Mutating a minibinder against ribosomal protein L14

The target is the putative ribosomal protein L14 from Piroplasmida.

Target sequence: MPLFKKFVEPGRLCLITYGPDAGKLCVIVDIVTNTRILVDGGMITGVERQQIPVTWIKLTDTKITLNRGAKTGTVGKAVKKFDALNAFKQTPLGKKLEIAERRKNLTDFERFKLSVAQKERRRLMREAGAGEA

Starting binder: PPPHRRRVRFIDYMPYRDGGEERRLIFIGDEDVDPDSPAEIARVRAEMRRAMRRRIREILRARAAQ

Backbone model:
């Protein structure tokens, strides 16, 4: 298998790893400068069409056929036509991300419930102790 | 001490012309290398740039066939 076979180019599905949309998938639509790319995931994951630094992404093996500069609707149609999200979910990275997200959500929910209960218990005990003093 | 290999991010770009327009190919990826080995880093970068030139030739060949 040749090294370095996936590139930053129009139609490449990528994962944003930094910034407000970190963890979300989007499609590379165009290369703007040596360091900035245009991405769009508005019909896919809600990532608005925007320019981001190329260092904020991780490339996937999934690439669709897409004209440079395609609009949000065209990107969404192309993703559906090539079934790109399902193809990504079949990859090791897609499976790994799904498992990690499920584990994180359960842990956060469990911690939140315990934290709320403990804060309420401490407040009640503090009030009882202050009444006796 | 144990070998000190780390995941290093490699980024590069390569300009090319497509029908009179200047375009760019960009690569971004991670490779496990010894960050204190200039020779290993140089070898990986050279391999990366060879792959980028091959991809540009493929892109231009595909457009010429249209």
């Amino acid at each position: 298998m040749p090294l370095f076979k996936k590139f930053v180019e129009p139609g490449r599905l990528c994962l944003i790893t930094y910034g407000p949309d970190a963890g979300k998938l989007c499609v590379i639509v165009d290369i703007v400068t040596n360091t900035r790319i245009l991405v769009d995931g508005g019909m896919i994951t809600g990532v608005e069409r925007q320019q981001i630094p190329v260092t904020w992404i991780k490339l996937t093996d999934t690439k669709i056929t897409l004209n440079r500069g395609a609009k949000t609707g065209t990107v969404g149609k192309a993703v559906k036509k090539f079934d790109a999200l399902n193809a990504f979910k079949q990859t090791p990275l897609g499976k790994k991300l799904e498992i990690a997200e499920r584990r994180k959500n359960l842990t956060d929910f469990e911690r939140f419930k315990l934290s709320v209960a403990q804060k309420e218990r401490r407040r009640l005990m503090r009030e009882a102790g202050a009444g006796e003093a | 001490p144990p070998p000190h290999r780390r995941r290093v991010r490699f980024i590069d770009y390569m300009p090319y012309r497509d029908g009179g327009e200047e375009r760019r190919l960009i690569f971004i990826g991670d490779e496990d290398v010894d960050p204190d080995s200039p020779a290993e880093i140089a070898r990986v970068r050279a391999e990366m740039r060879r792959a980028m030139r091959r991809r540009i030739r493929e892109i231009l060949r595909a457009r010429a066939a249209q």

Every structure and outcome here is a computed prediction, presumably a reasonable guess, and none has been measured.

Problem: On the binder's second strand, Arg24 touches target Ile31, Thr33 and Asn34, hydrogen-bonding to the last. Arg54, in the binder's helix, has no lasting target contact. Can R24K+R54L be regarded as beneficial for binding?

Solution: No, it is predicted to be detrimental, so the starting design remains the incumbent. Lys24 touches only Asn34, without the hydrogen bond, while Leu54 stays uninvolved. The losses at position 24 are the likelier cause.

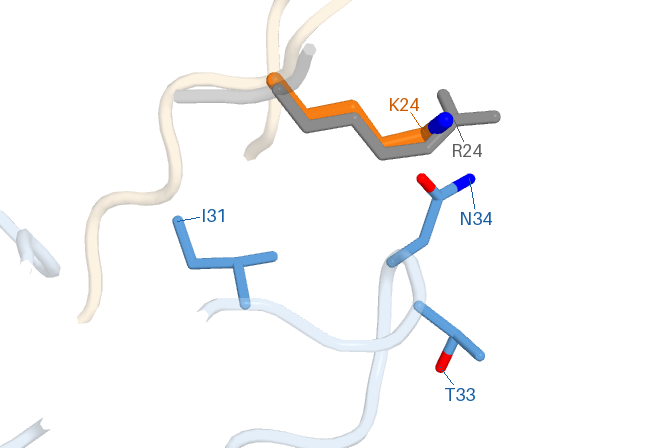
R24K beside target Ile31, Thr33 and Asn34, with the old side chain gray, the new one orange and target residues blue. Throughout, dashed lines are the polar contacts of just the one model drawn; the text goes by what most predictions agree on, which may be fewer bonds.

Problem: Binder Glu31, on the second strand, and Met48, in the helix, both lean on target Phe4. Is E31V+M48A expected to increase affinity?

Solution: Yes, an increase is expected, and this variant becomes the incumbent. Val31 holds Phe4 while Ala48 only grazes it. Binder Arg9 gains a hydrogen bond to the backbone of target Ile57. Less charge and bulk near Phe4 may improve the fit, though neither mutation can be credited alone.

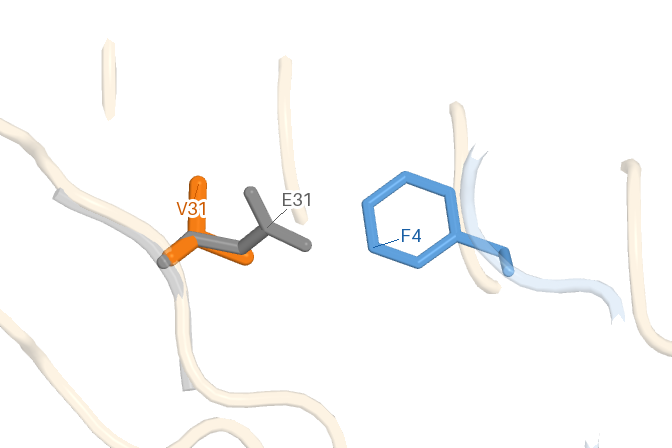
E31V beside target Phe4.

Problem: On the binder's second strand, Phe27 contacts target Phe4 and Phe7, and Ile28 contacts target Val8, Val54 and Ile57. Is binding better after F27I+I28Y, or not?

Solution: It is predicted to be worse. Both positions keep their partners, and Tyr28 adds target Leu59 and hydrogen bonds to the backbone of target Ile57 and Lys58. These contacts do not explain the decline.

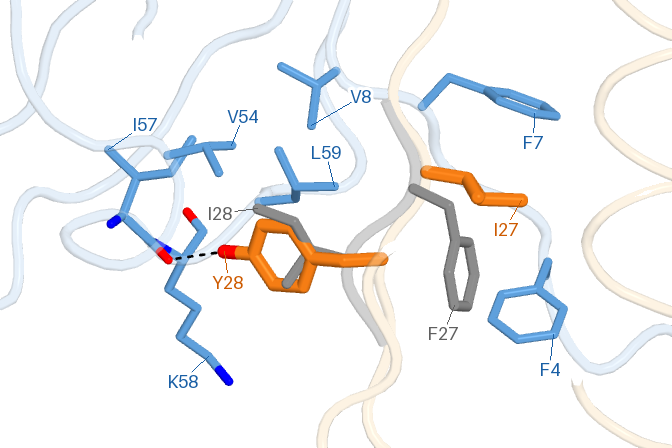
F27I+I28Y among target Phe4, Phe7, Val8, Val54, Ile57, Lys58 and Leu59.

Problem: Ala51, in the binder's helix, rests against target Phe4. Good or bad for binding: A51Q?

Solution: Bad, the prediction says. Gln51 meets target Pro2 instead, perhaps because a longer, polar side chain fits poorly beside the ring.

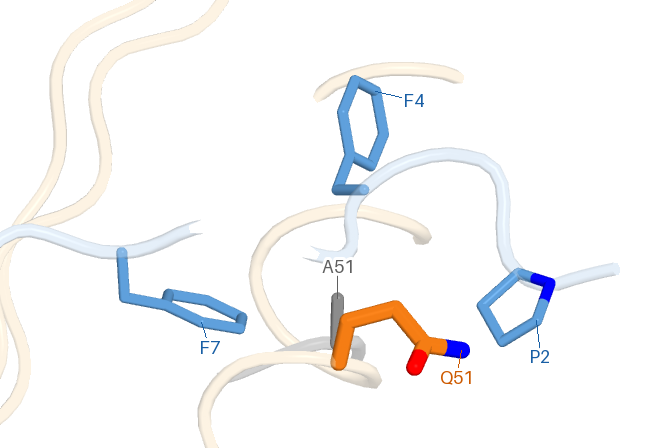
A51Q near target Pro2, Phe4 and Phe7.

Problem: In the binder's helix, Val44 brushes target Phe4 and Glu47 lies against it. Is binding preserved, improved or reduced following V44L+E47V?

Solution: Predicted binding is preserved, and the incumbent stays. Both new side chains contact Phe4, so extra hydrophobic surface here apparently adds little.

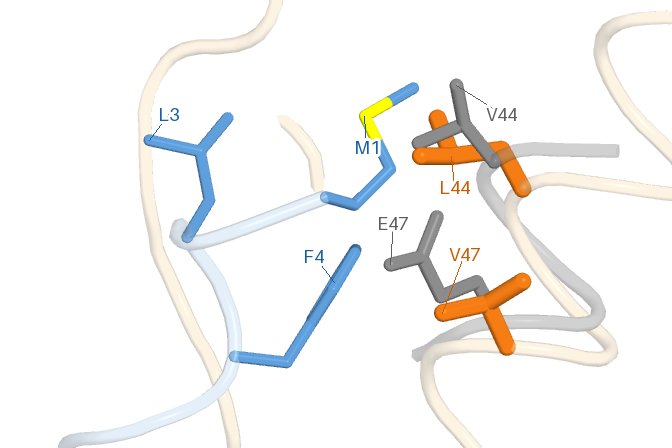
V44L+E47V near target Met1, Leu3 and Phe4.

Problem: Binder Ile26, on the second strand, shares a backbone hydrogen bond with target Val8 and touches Val8, Ile31 and Asn34. Helical Glu47 touches target Phe4. Should I26V+E47P be avoided?

Solution: Yes, predicted binding drops sharply. Val26 loses only Asn34, and Pro47 still meets Phe4. Proline may disrupt the helix, but its effect cannot be separated from the shortening at position 26.

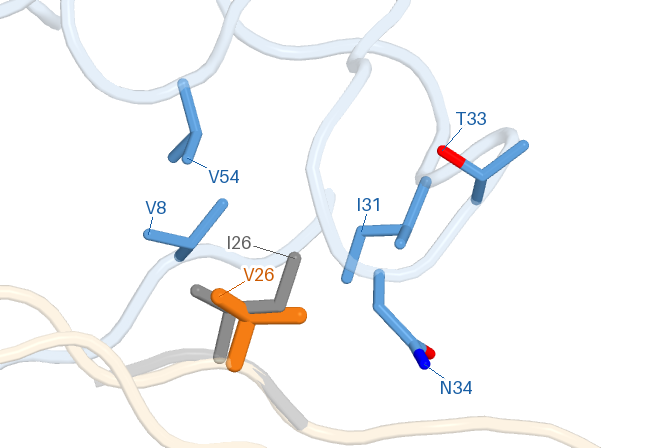
I26V among target Val8, Ile31, Thr33, Asn34 and Val54.

Problem: Arg55, in the binder's helix, lies on target Phe7 and forms a salt bridge with target Glu9, near the like charge of target Lys63. Can R55V be regarded as beneficial?

Solution: No, it is predicted to be highly detrimental, and the binder can no longer be placed reliably. The salt bridge and packing probably outweigh any repulsion from Lys63.

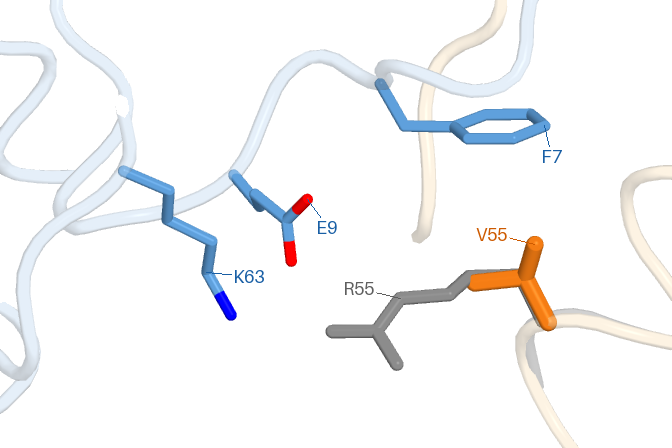
R55V with target Phe7, Glu9 and Lys63.

Problem: Binder Arg24 still touches target Ile31, Thr33 and Asn34, with its hydrogen bond to Asn34. Is R24I expected to increase affinity?

Solution: Yes, an increase is expected, and the mutation is kept. Ile24 contacts Thr33 and Asn34, and binder Ile26 reaches target Val54, although binder positions 13 and 24 both lose hydrogen bonds to Asn34. Branched isoleucine may steady the strand better than flexible arginine or lysine.

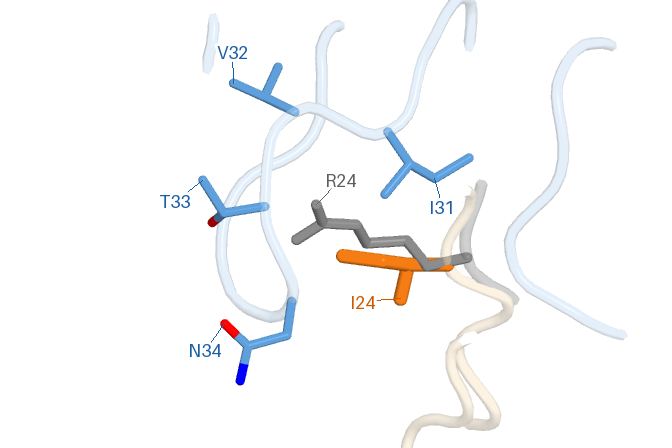
R24I beside target Ile31, Val32, Thr33 and Asn34.

Problem: Asp36 sits in a binder loop, with no persistent target contact. Is binding better after D36N, or not?

Solution: Predicted binding is essentially unchanged, and Asp36 stays. Asn36 finds no partner either, presumably being too far from the interface.

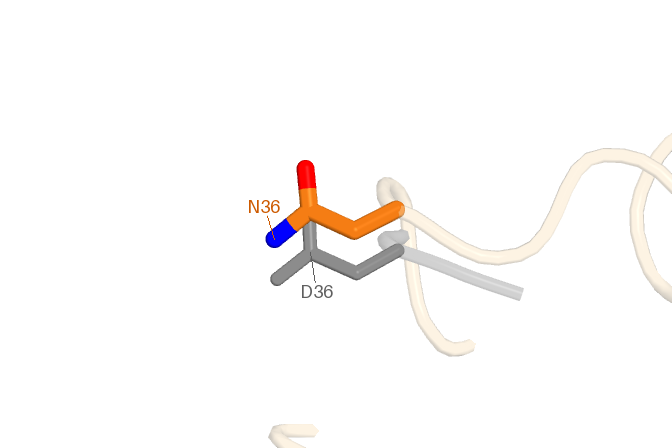
D36N, with no target residue close enough to draw.

Problem: Binder Met52 and Arg55 both press on target Phe7 from the helix, and Arg55 pairs with target Glu9. Good or bad for binding: M52Y+R55A?

Solution: Very bad, as computed, with no dependable bound arrangement. Losing Arg55 is again a likely cause, though the bulkier Tyr52 may contribute.

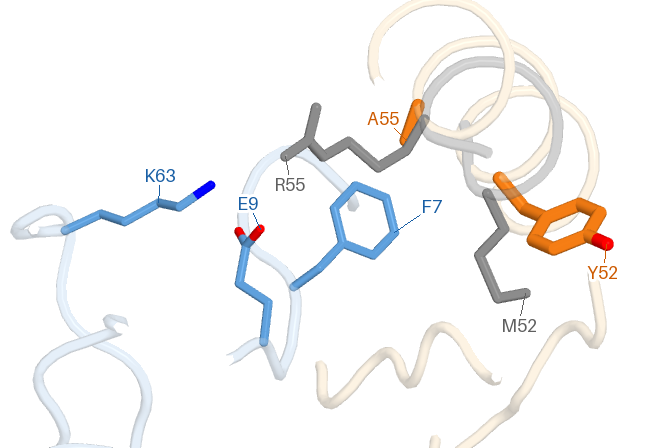
M52Y+R55A with target Phe7, Glu9 and Lys63.

Problem: Binder Phe27 spans target Phe4 and Phe7 from the second strand. Is binding preserved, improved or reduced following F27A?

Solution: Predicted binding improves, giving a new incumbent. Ala27 keeps only Phe7, but binder Phe10, Val44 and Ala51 gain target Phe4, Leu3 and Phe7, respectively. Removing the ring may let the target's own rings settle against the binder.

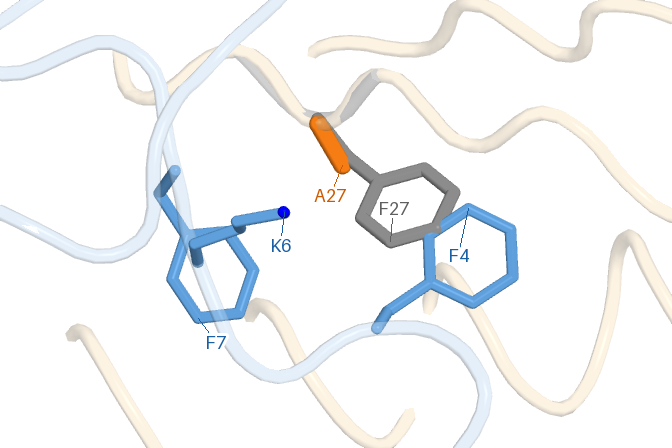
F27A near target Phe4, Lys6 and Phe7.

Problem: On the binder's second strand, Arg23 touches the like-charged target Arg68, and Ala27 touches target Phe7. Should R23Y+A27G be avoided?

Solution: Yes, modelled binding drops. Tyr23 still meets Arg68, but binder Glu21 loses its salt bridge to it, and Gly27 scarcely reaches target Phe4 or Phe7. Either loss could matter, and glycine may also loosen the strand.

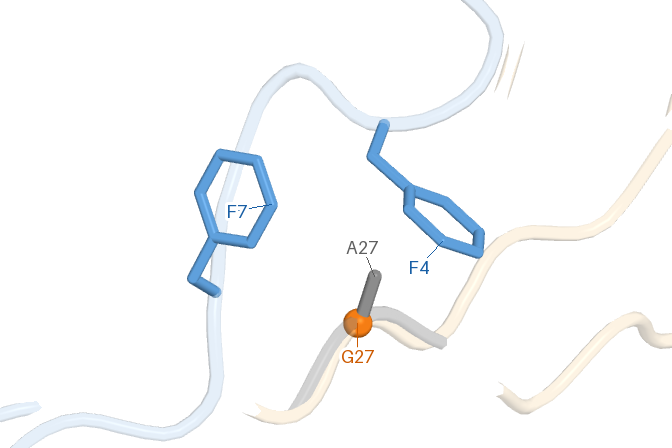
A27G beside target Phe4 and Phe7.

Problem: Binder Val31, on the second strand, now contacts target Leu3, while helical Ala48 contacts target Phe4. Can V31S+A48T be regarded as beneficial?

Solution: No, it is predicted to be detrimental. Both new residues turn to target Lys5, Ser31 through a hydrogen bond, and binder Phe10 loses Phe4. Polar groups seem to draw this target segment out of its hydrophobic seat.

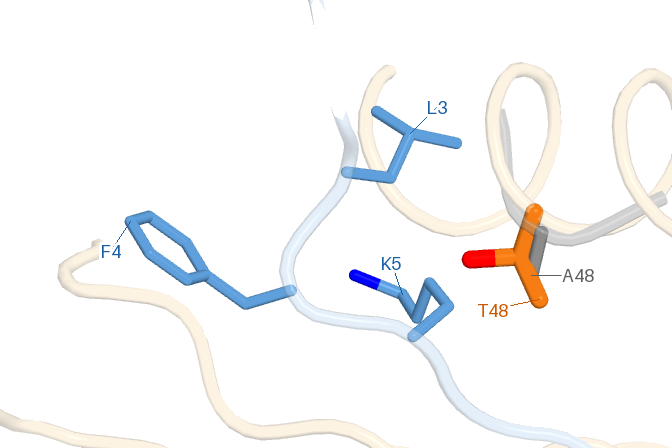
A48T near target Leu3, Phe4 and Lys5.

Problem: Binder Arg23 meets target Arg68 from the strand, and binder Glu47 meets target Leu3 from the helix. Is R23L+E47M expected to increase affinity?

Solution: No real change is expected, and the incumbent stands. Leu23 keeps Arg68 without the repulsion, and Met47 adds target Phe4. Losses elsewhere, including binder Ile28 against target Ile57, may cancel the gains.

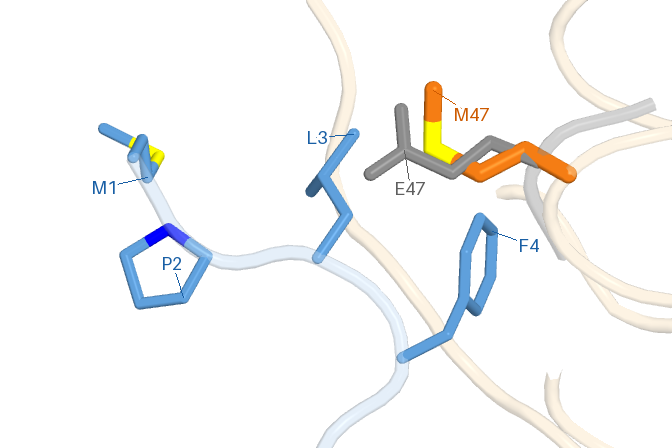
E47M near target Met1, Pro2, Leu3 and Phe4.

Problem: Tyr13, on the binder's first strand, rests on target Asn34. Is binding better after Y13F, or not?

Solution: It is predicted to be about the same, so Tyr13 stays. Phe13 makes the same contact, suggesting that the hydroxyl is dispensable.

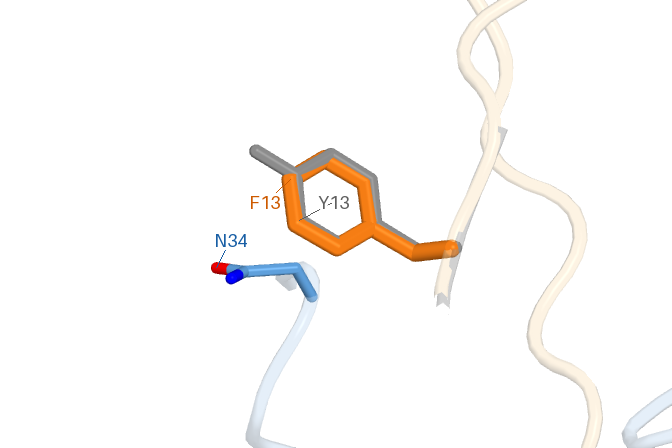
Y13F beside target Asn34.

Problem: Val44, in the binder's helix, nestles against target Leu3 and Phe4. Good or bad for binding: V44E?

Solution: Bad, by prediction. Glu44 hardly reaches either, and binder Ala51 loses target Phe4 and Phe7. A charge here probably suits the oily patch poorly.

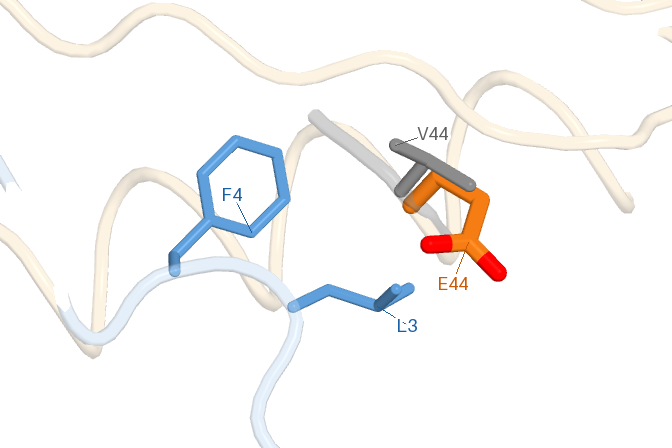
V44E beside target Leu3 and Phe4.

Problem: Binder Val31 touches target Leu3 from the second strand. Is binding preserved, improved or reduced following V31M?

Solution: Computed binding is preserved, and Val31 stays. Met31 also reaches target Phe4, but a small hydrophobic residue apparently suffices.

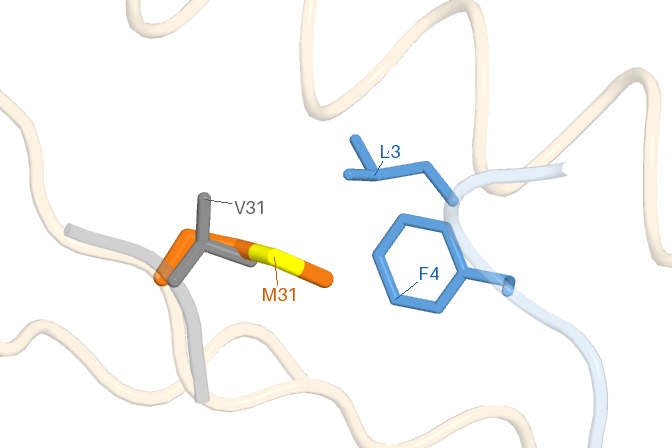
V31M beside target Leu3 and Phe4.

Problem: Binder Phe10, on the first strand, contacts target Phe4, and helical Ala51 contacts target Phe4 and Phe7. Should F10N+A51L be avoided?

Solution: Yes, predicted binding falls steeply. Asn10 still meets Phe4, while Leu51 only skims target Leu3, Phe4 and Phe7. Losing an aromatic partner and crowding a tight spot may both contribute.

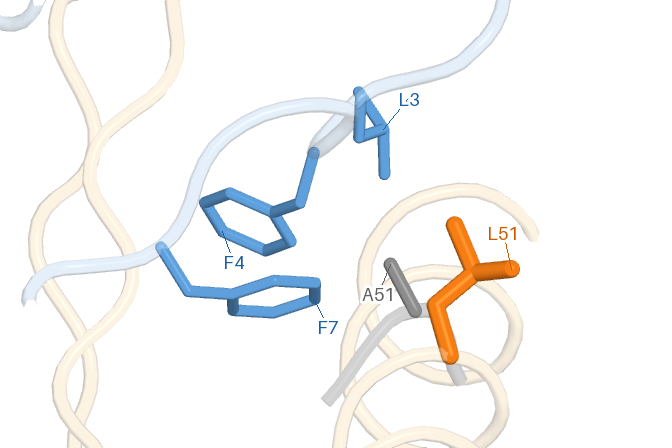
A51L near target Leu3, Phe4 and Phe7.

The best design overall carries R24I+F27A+E31V+M48A and is predicted to bind far better than the start, with a confidently modelled interface.

Final binder: PPPHRRRVRFIDYMPYRDGGEERILIAIGDVDVDPDSPAEIARVRAEARRAMRRRIREILRARAAQ

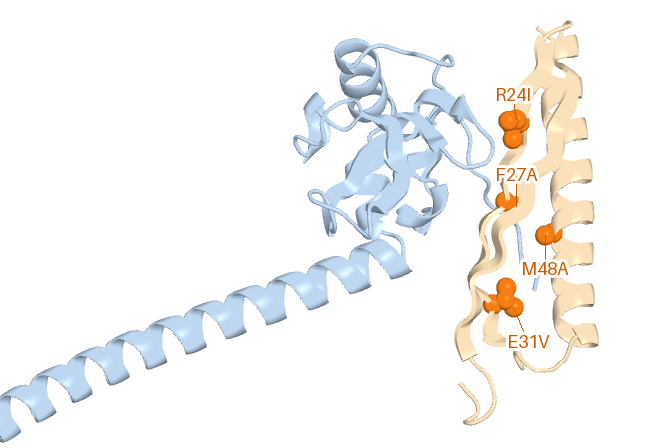
The final complex, with the target pale blue, the binder pale orange and the side chains that differ from the start as orange spheres.

The predictions favor a binder that pairs a strand with target Val8 and leaves a roomy hydrophobic seat for target Leu3, Phe4 and Phe7. Binder Ile24, Ile26 and Ile28 cover the surface around target Val8, Ile31 and Ile57. Binder Phe10, Val31, Val44 and Met52 line the seat, while alanines at 27, 48 and 51 leave space. Binder Arg55, paired with target Glu9, appears especially important, and binder Glu21 adds a salt bridge to target Arg68.

The predictions disfavor replacing binder Arg55 or placing glutamate at 44 or glutamine at 51. Paired mutations also caution against proline in the helix, glycine at 27, leucine at 51 and small polar residues at 10, 31 and 48. Around the target's phenylalanines, making room appears to help more than adding contacts.